User: The target is a ricin B lectin domain-containing protein from Psilocybe.

Target sequence: MSLSNGNYLIRAVPQNVSWPFAGGNYATRNELNSPIIVQTKITTDDSAQVWRVVADSATPNTYKITQPTIPNIHIGPVIGGFGLDSSSNNVVFSPSILDWVLTQVDATANTYIIQEQAHEIGSINAITVSNTNLVVQQIALGANKDPLPQWQFISNNDLD

Starting minibinder: SKDERKAFKYFARIAAATFLENGVNFTWEQFLEKLARQGYELDEKAKKIVRRAFYAALEIAKRQ

Predicted complex (target, then binder):
Amino acid sequence: MSLSNGNYLIRAVPQNVSWPFAGGNYATRNELNSPIIVQTKITTDDSAQVWRVVADSATPNTYKITQPTIPNIHIGPVIGGFGLDSSSNNVVFSPSILDWVLTQVDATANTYIIQEQAHEIGSINAITVSNTNLVVQQIALGANKDPLPQWQFISNNDLD
Amino acid sequence: SKDERKAFKYFARIAAATFLENGVNFTWEQFLEKLARQGYELDEKAKKIVRRAFYAALEIAKRQ
Repeated sequence: MSLSNGNYLIRAVPQNVSWPFAGGNYATRNELNSPIIVQTKITTDDSAQVWRVVADSATPNTYKITQPTIPNIHIGPVIGGFGLDSSSNNVVFSPSILDWVLTQVDATANTYIIQEQAHEIGSINAITVSNTNLVVQQIALGANKDPLPQWQFISNNDLD
Repeated sequence: SKDERKAFKYFARIAAATFLENGVNFTWEQFLEKLARQGYELDEKAKKIVRRAFYAALEIAKRQ
């Protein structure tokens, strides 16, 4: 039911296209405080595309998404993850890491909608892609003709 | 240890990509600054591991 704690690639699921998504669009970080973007999978060094996903113990279906840590190797106290620039609605690689609600869509494909906790009644605030940036978009429920934006979480155990 | 080998591989890949993008004159000090901008602030134990990874990647990059 819920996503296990661990390291993942986070791939945007294309609308109306189930095959081929082998080249994909993966959430990718660069420097702290820069927008998180989608890029094709980096085969030579996917370190900027690997994310640590950790459930909040107190709040159901709520997670922080951060750069990975390496157990027993102290990689500083400053850690970046999925934050938000409210002026642009860009999802940013920020030390001010937000909590996100992951709503499961397909257990087999391991796909989720990534939402802000807060939203107006009758809508969700979901992460989607706009001009390669990850952005939060308010989506009205009910009469929505388009599929909601889905993200596939693909286990990446290189750091485990 | 197993965790040290994982750290070595992880940062060697980052270093190799750095040399590909910036050339082999990229220094250790520049690499530490780059890592800090990317949210990696290393303690002394981690620095030793990462330094070994950096110079291992540099030797490979010089052969290319």

Expert: All structures and binding effects here are inferred by computation, and none is measured.

User: What do I14K and Q38V do in the first round?

Expert: Together they are expected to hurt binding. Binder Ile14 rests against target Ser47, and the Gln38 backbone hydrogen-bonds to target Gln67. The variant has no reliable pose, and either mutation could be responsible.

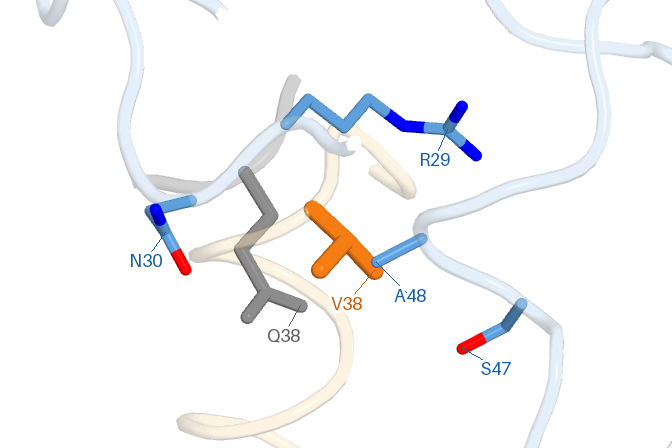
Q38V near target Arg29, Asn30, Ser47 and Ala48, with the old side chain gray, the new one orange and target residues blue. Throughout, dashed lines are the polar contacts of just the one model drawn; the text counts only contacts that most of the models share.

User: How about E41Q?

Expert: Predicted binding is essentially unchanged, so the parent stays. This loop residue keeps its backbone hydrogen bond to target Gly76, which needs no particular side chain. Gln41 also reaches target Ile79, to no evident benefit.

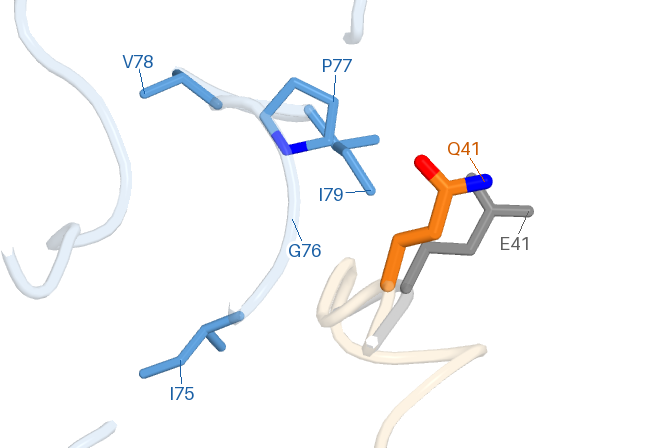
E41Q beside target residues Ile75 to Ile79.

User: And Y10H?

Expert: It underperforms in silico. Tyr10, on the binder's first helix, hydrogen-bonds to target Arg29 and lies against Ser47, Ile70 and Leu159. With histidine the placement becomes uncertain, perhaps because a smaller, more polar ring covers those hydrophobic residues poorly.

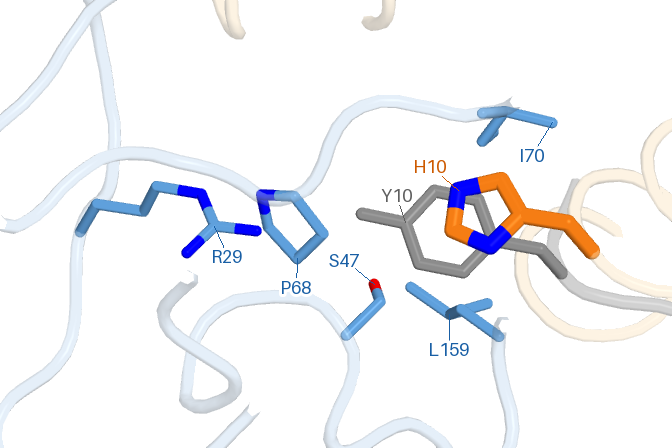
Y10H with target Arg29, Ser47, Pro68, Ile70 and Leu159.

User: What about D3L with F11W?

Expert: The pair is predicted to impair binding. Binder Asp3 touches target Pro71 and hydrogen-bonds to Asn72, while Phe11 grazes target Ile70 and Ile75. Leucine cannot make that side-chain bond and tryptophan adds bulk, but no dependable pose emerges to separate their effects.

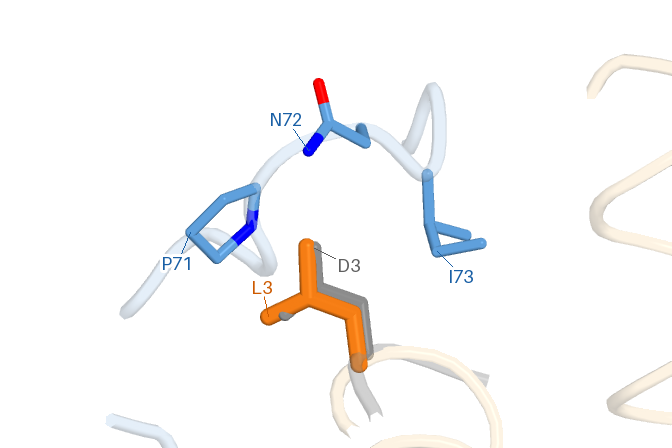
D3L overlaid on the parent's pose, near target Pro71, Asn72 and Ile73.

User: What does I49Q do?

Expert: It is expected to help, and it becomes the parent. On the third helix, Ile49 only brushes target Ile73, whereas Gln49 settles against it. Binder Phe11 gains contact with target Ile70 and Ile73, and Tyr40 with Ile70. Better seating on these isoleucines may outweigh the losses, which include binder Asp3's bond to target Asn72.

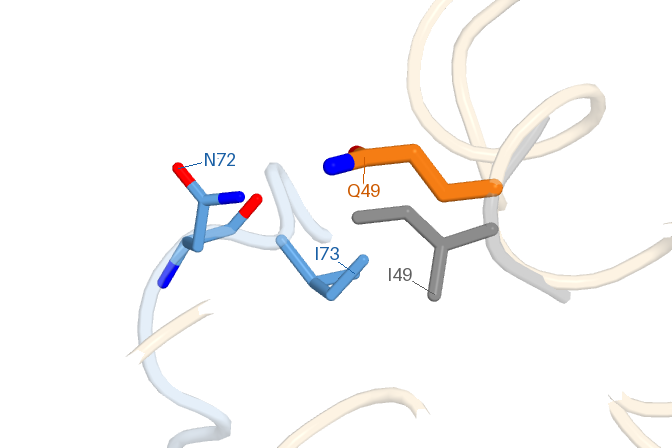
I49Q next to target Asn72 and Ile73.

User: Next is E21H with D43Y.

Expert: This combination underperforms badly in silico. Binder Glu21 has no stable target contact, and Asp43 leans on target His74. The variant cannot be placed reliably, and this round alone cannot say which mutation is to blame.

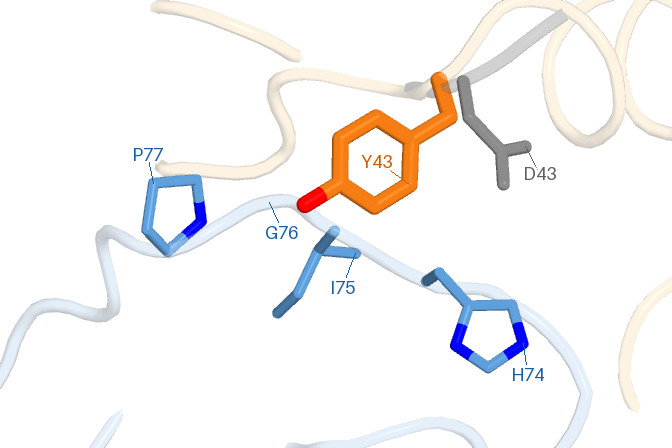
D43Y with target His74, Ile75, Gly76 and Pro77.

User: And F11Y?

Expert: It is predicted to impair binding severely, leaving no trustworthy pose. Binder Phe11 sits against target Ile70 and Ile73, and an added hydroxyl may be hard to accommodate in such hydrophobic surroundings.

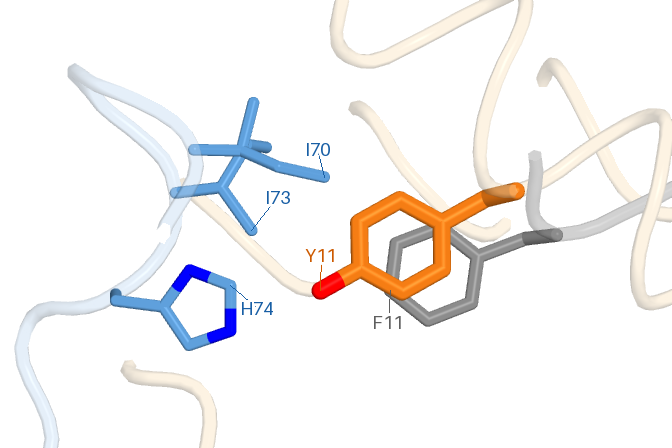
F11Y near target Ile70, Ile73 and His74.

User: What happens with E21H alone?

Expert: It is expected to hurt greatly, again without a reliable pose. Glu21 makes no lasting target contact, so the interface doesn't explain this. Still, E21H could by itself account for the result of its pairing with D43Y.

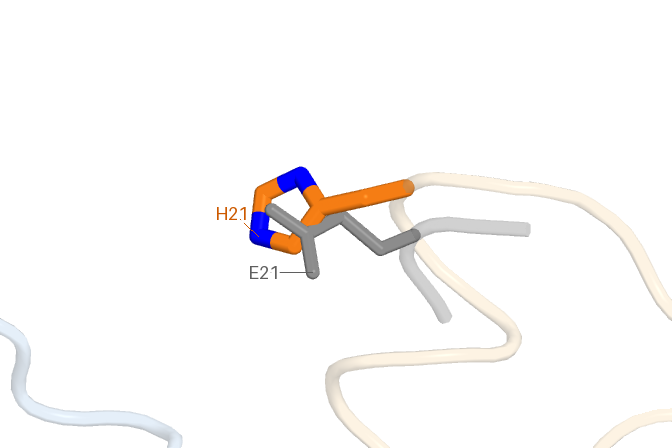
E21H, with no target residue close enough to draw.

User: How do Q38L and D43Y fare together?

Expert: They outperform the parent in silico, and both are carried forward. The pose shifts. On the second helix, Leu38 nestles against target Ser47 and Ala48, and its backbone bonds to Arg29 where that of Gln38 bonded to Gln67. Binder Asp43 touched just target His74; Tyr43 hydrogen-bonds to it, spreads along His74 to Pro77 and pairs backbones with Ile75. Both plausibly bury more surface, but their contributions cannot be separated.

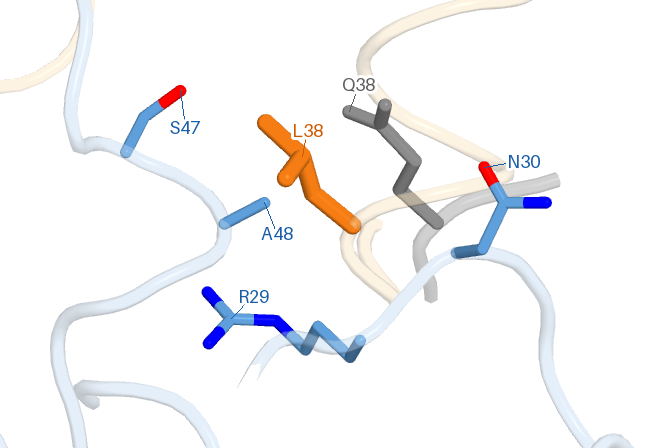
Q38L with target Arg29, Asn30, Ser47 and Ala48.

User: What about T18Q?

Expert: It is predicted to improve binding and joins the parent. Thr18, on the first helix, hardly reaches target Asp45, while the longer glutamine hydrogen-bonds to it, as suits an amide facing a carboxylate. Binder Tyr40 also gains contact with target Ile75.

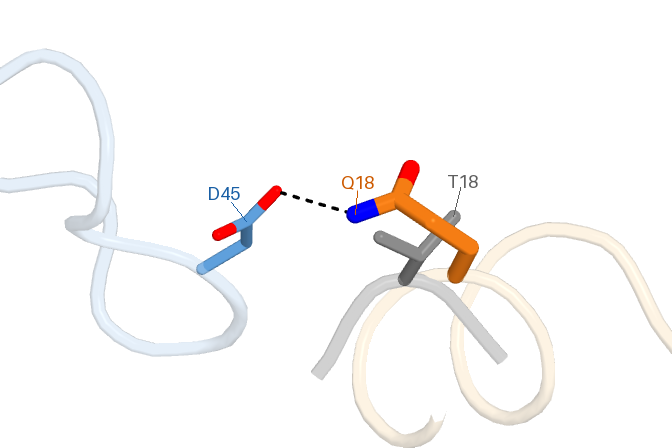
T18Q beside target Asp45.

User: And E4K with Y10A?

Expert: These are expected to hurt substantially. Binder position 4 stays peripheral, skimming target Asn72 instead of Ile73. Tyr10 spans target Pro68, Ile70 and Leu159, but alanine keeps only Ile70, and binder Ile14 leaves target Ser47. Losing the ring is the likelier cause, though it isn't isolated.

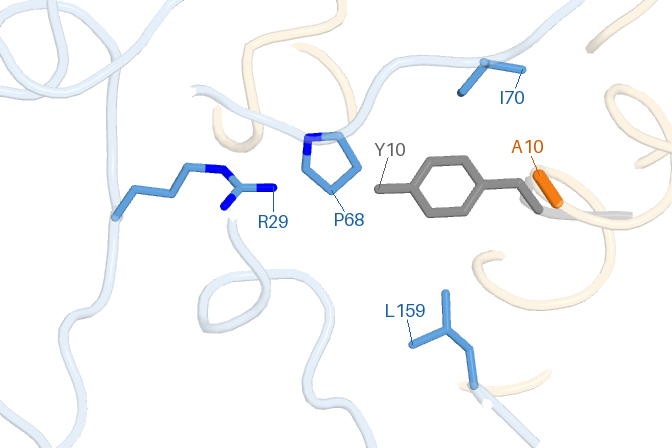
Y10A with target Arg29, Pro68, Ile70 and Leu159.

User: What does E21H do in the current parent?

Expert: It underperforms by a wide margin in silico. Binder Glu21 now lies near the like-charged target Asp45, and His21 replaces that with contact to Asp45 and a hydrogen bond to target Thr44. That looks favorable, so the local contacts don't explain the drop. Elsewhere, binder Asp3 loses target Ile73 and Phe11 trades Ile75 for Ile70.

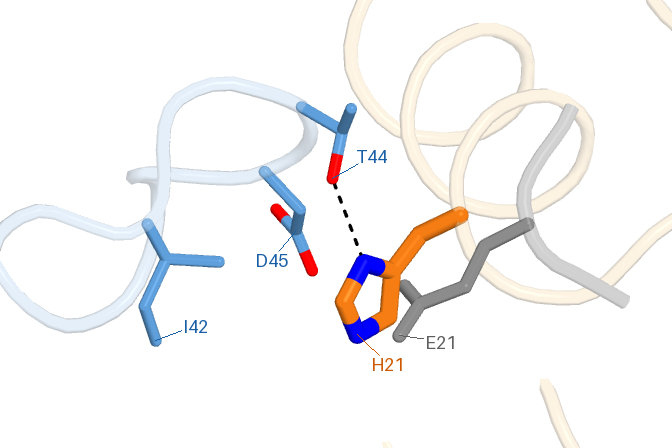
E21H near target Ile42, Thr44 and Asp45.

User: How about Y10F?

Expert: Binding is predicted to be impaired. Phenylalanine keeps target Ile70 and Leu159 but loses Pro68, and binder Asp3 slips off target Ile73. Taken with the histidine and alanine variants, this suggests the site favors tyrosine's full reach, hydroxyl included.

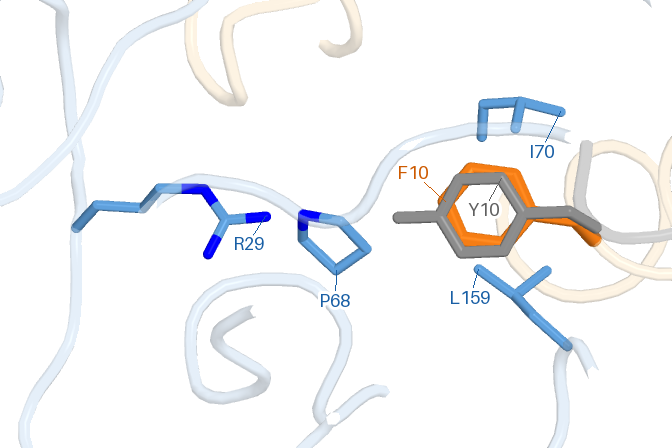
Y10F with target Arg29, Pro68, Ile70 and Leu159.

User: And A17V?

Expert: It is expected to hurt. Either residue touches target Asp45, but with valine, binder Ile14 loses target Ser47, even as Glu21 gains a hydrogen bond to target Thr44. The branched side chain may prop the first helix away.

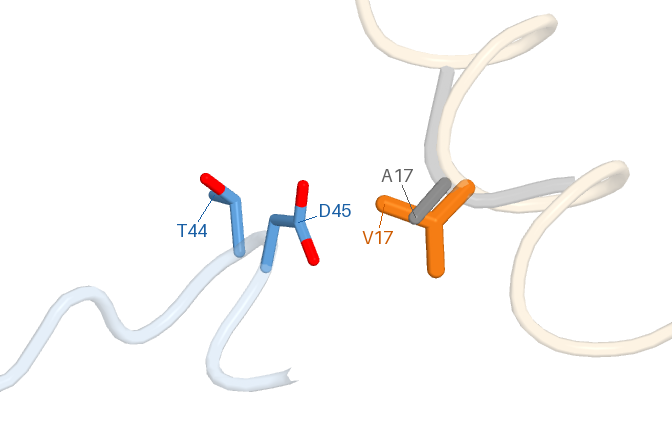
A17V beside target Thr44 and Asp45.

User: What do L38A and Y43S do?

Expert: They underperform heavily in silico, with no credible pose. Binder Leu38 covers target Ser47 and Ala48, and Tyr43 lines His74 to Pro77. Shrinking both probably strips away much of that packing, although each one's share is unknown.

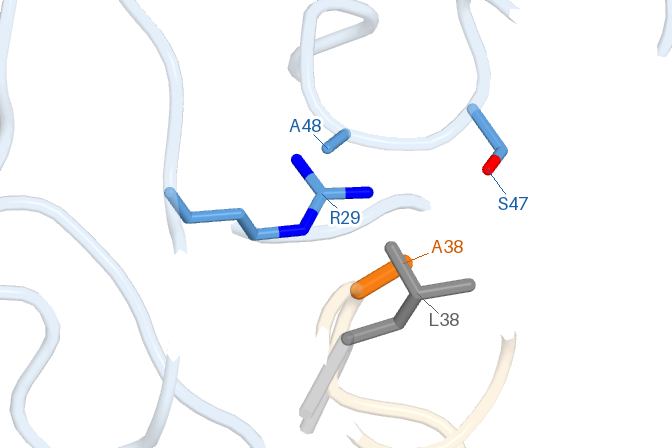
L38A with target Arg29, Ser47 and Ala48.

User: What about A7V?

Expert: It is predicted to impair binding sharply. Like alanine, Val7 touches target Ile70 and Ile73, but binder Asp3 loses its hydrogen bond to target Asn72. The first helix seems to fit too closely here for extra bulk.

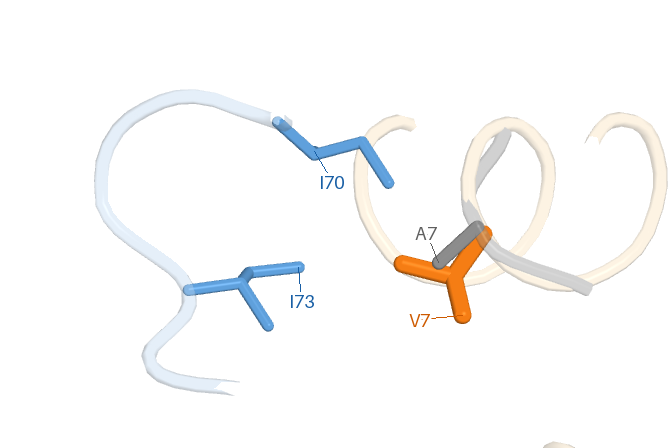
A7V against target Ile70 and Ile73.

User: And R37M with Y43H?

Expert: The pair is expected to hurt considerably. Binder Arg37 only skirts target Asn30, Glu31, Leu32 and Phe93, while Tyr43 lies along His74 to Pro77. Removing the positive charge near Glu31 or shrinking the ring could each matter, and the pose is too uncertain to tell.

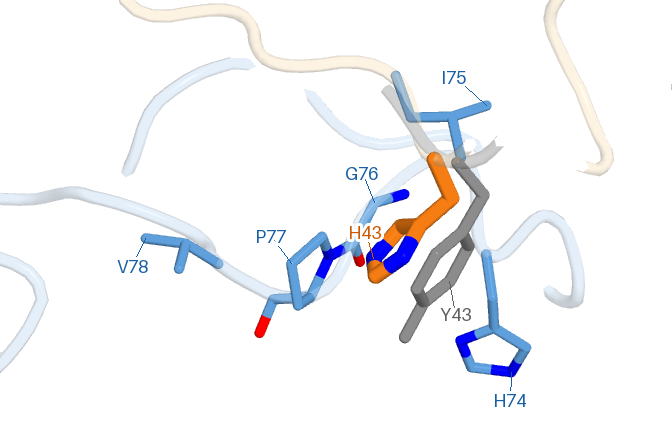
Y43H overlaid on the parent's pose, near target His74 to Val78.

User: How do Q18M and Y43F fare?

Expert: They underperform markedly in silico. Binder Met18 loses the hydrogen bond to target Asp45 and finds no stable replacement. Phe43 keeps tyrosine's packing on target His74 to Pro77 and the backbone bond to Ile75. That points toward position 18, though the missing hydroxyl may also count.

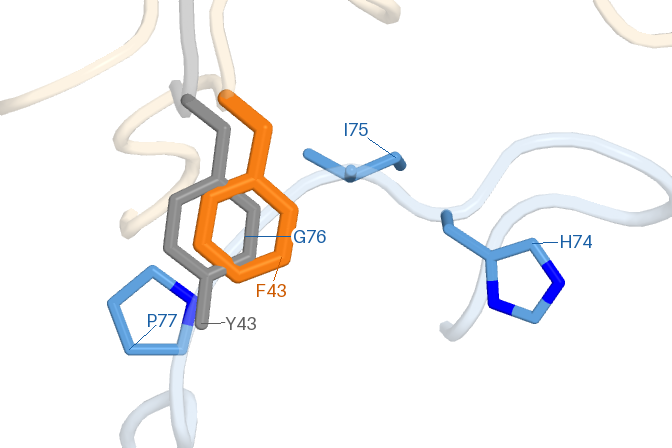
Y43F with target His74, Ile75, Gly76 and Pro77.

User: Which design comes out best?

Expert: The parent carrying I49Q, Q38L, D43Y and T18Q. It far outperforms the starting design in silico, and its interface is predicted with confidence.

Final sequence: SKDERKAFKYFARIAAAQFLENGVNFTWEQFLEKLARLGYELYEKAKKQVRRAFYAALEIAKRQ

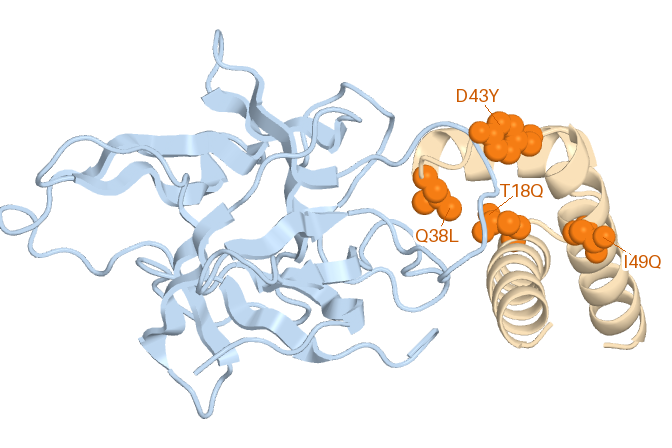
The final complex, with the target pale blue, the binder pale orange and side chains that differ from the start as orange spheres.

User: What does this target want from a binder?

Expert: The predictions favor close packing on the target's hydrophobic loop residues Ile70, Ile73 and Ile75. The binder supplies a small Ala7, a nonpolar Phe11 and Tyr10, which also reaches target Pro68 and Leu159. Binder Tyr40, Leu42 and Ala46 help cover Ile75. Leucine at binder position 38, against target Ser47 and Ala48, and tyrosine at 43, along His74 to Pro77, are favored as a pair. Gln49 is favored too, though it makes no steady target contact in the final model.

Polar partners complete the modelled interface. Binder Gln18 and Lys34 meet target Asp45, Arg13 forms a salt bridge with target Asp158, and Asp3 hydrogen-bonds to target Asn72.

The predictions argue against valine in place of binder Ala7 or Ala17, trimming Tyr10, adding a hydroxyl to Phe11, and shrinking positions 38 and 43 together. They also disfavor histidine at 21, even where it gains a hydrogen bond.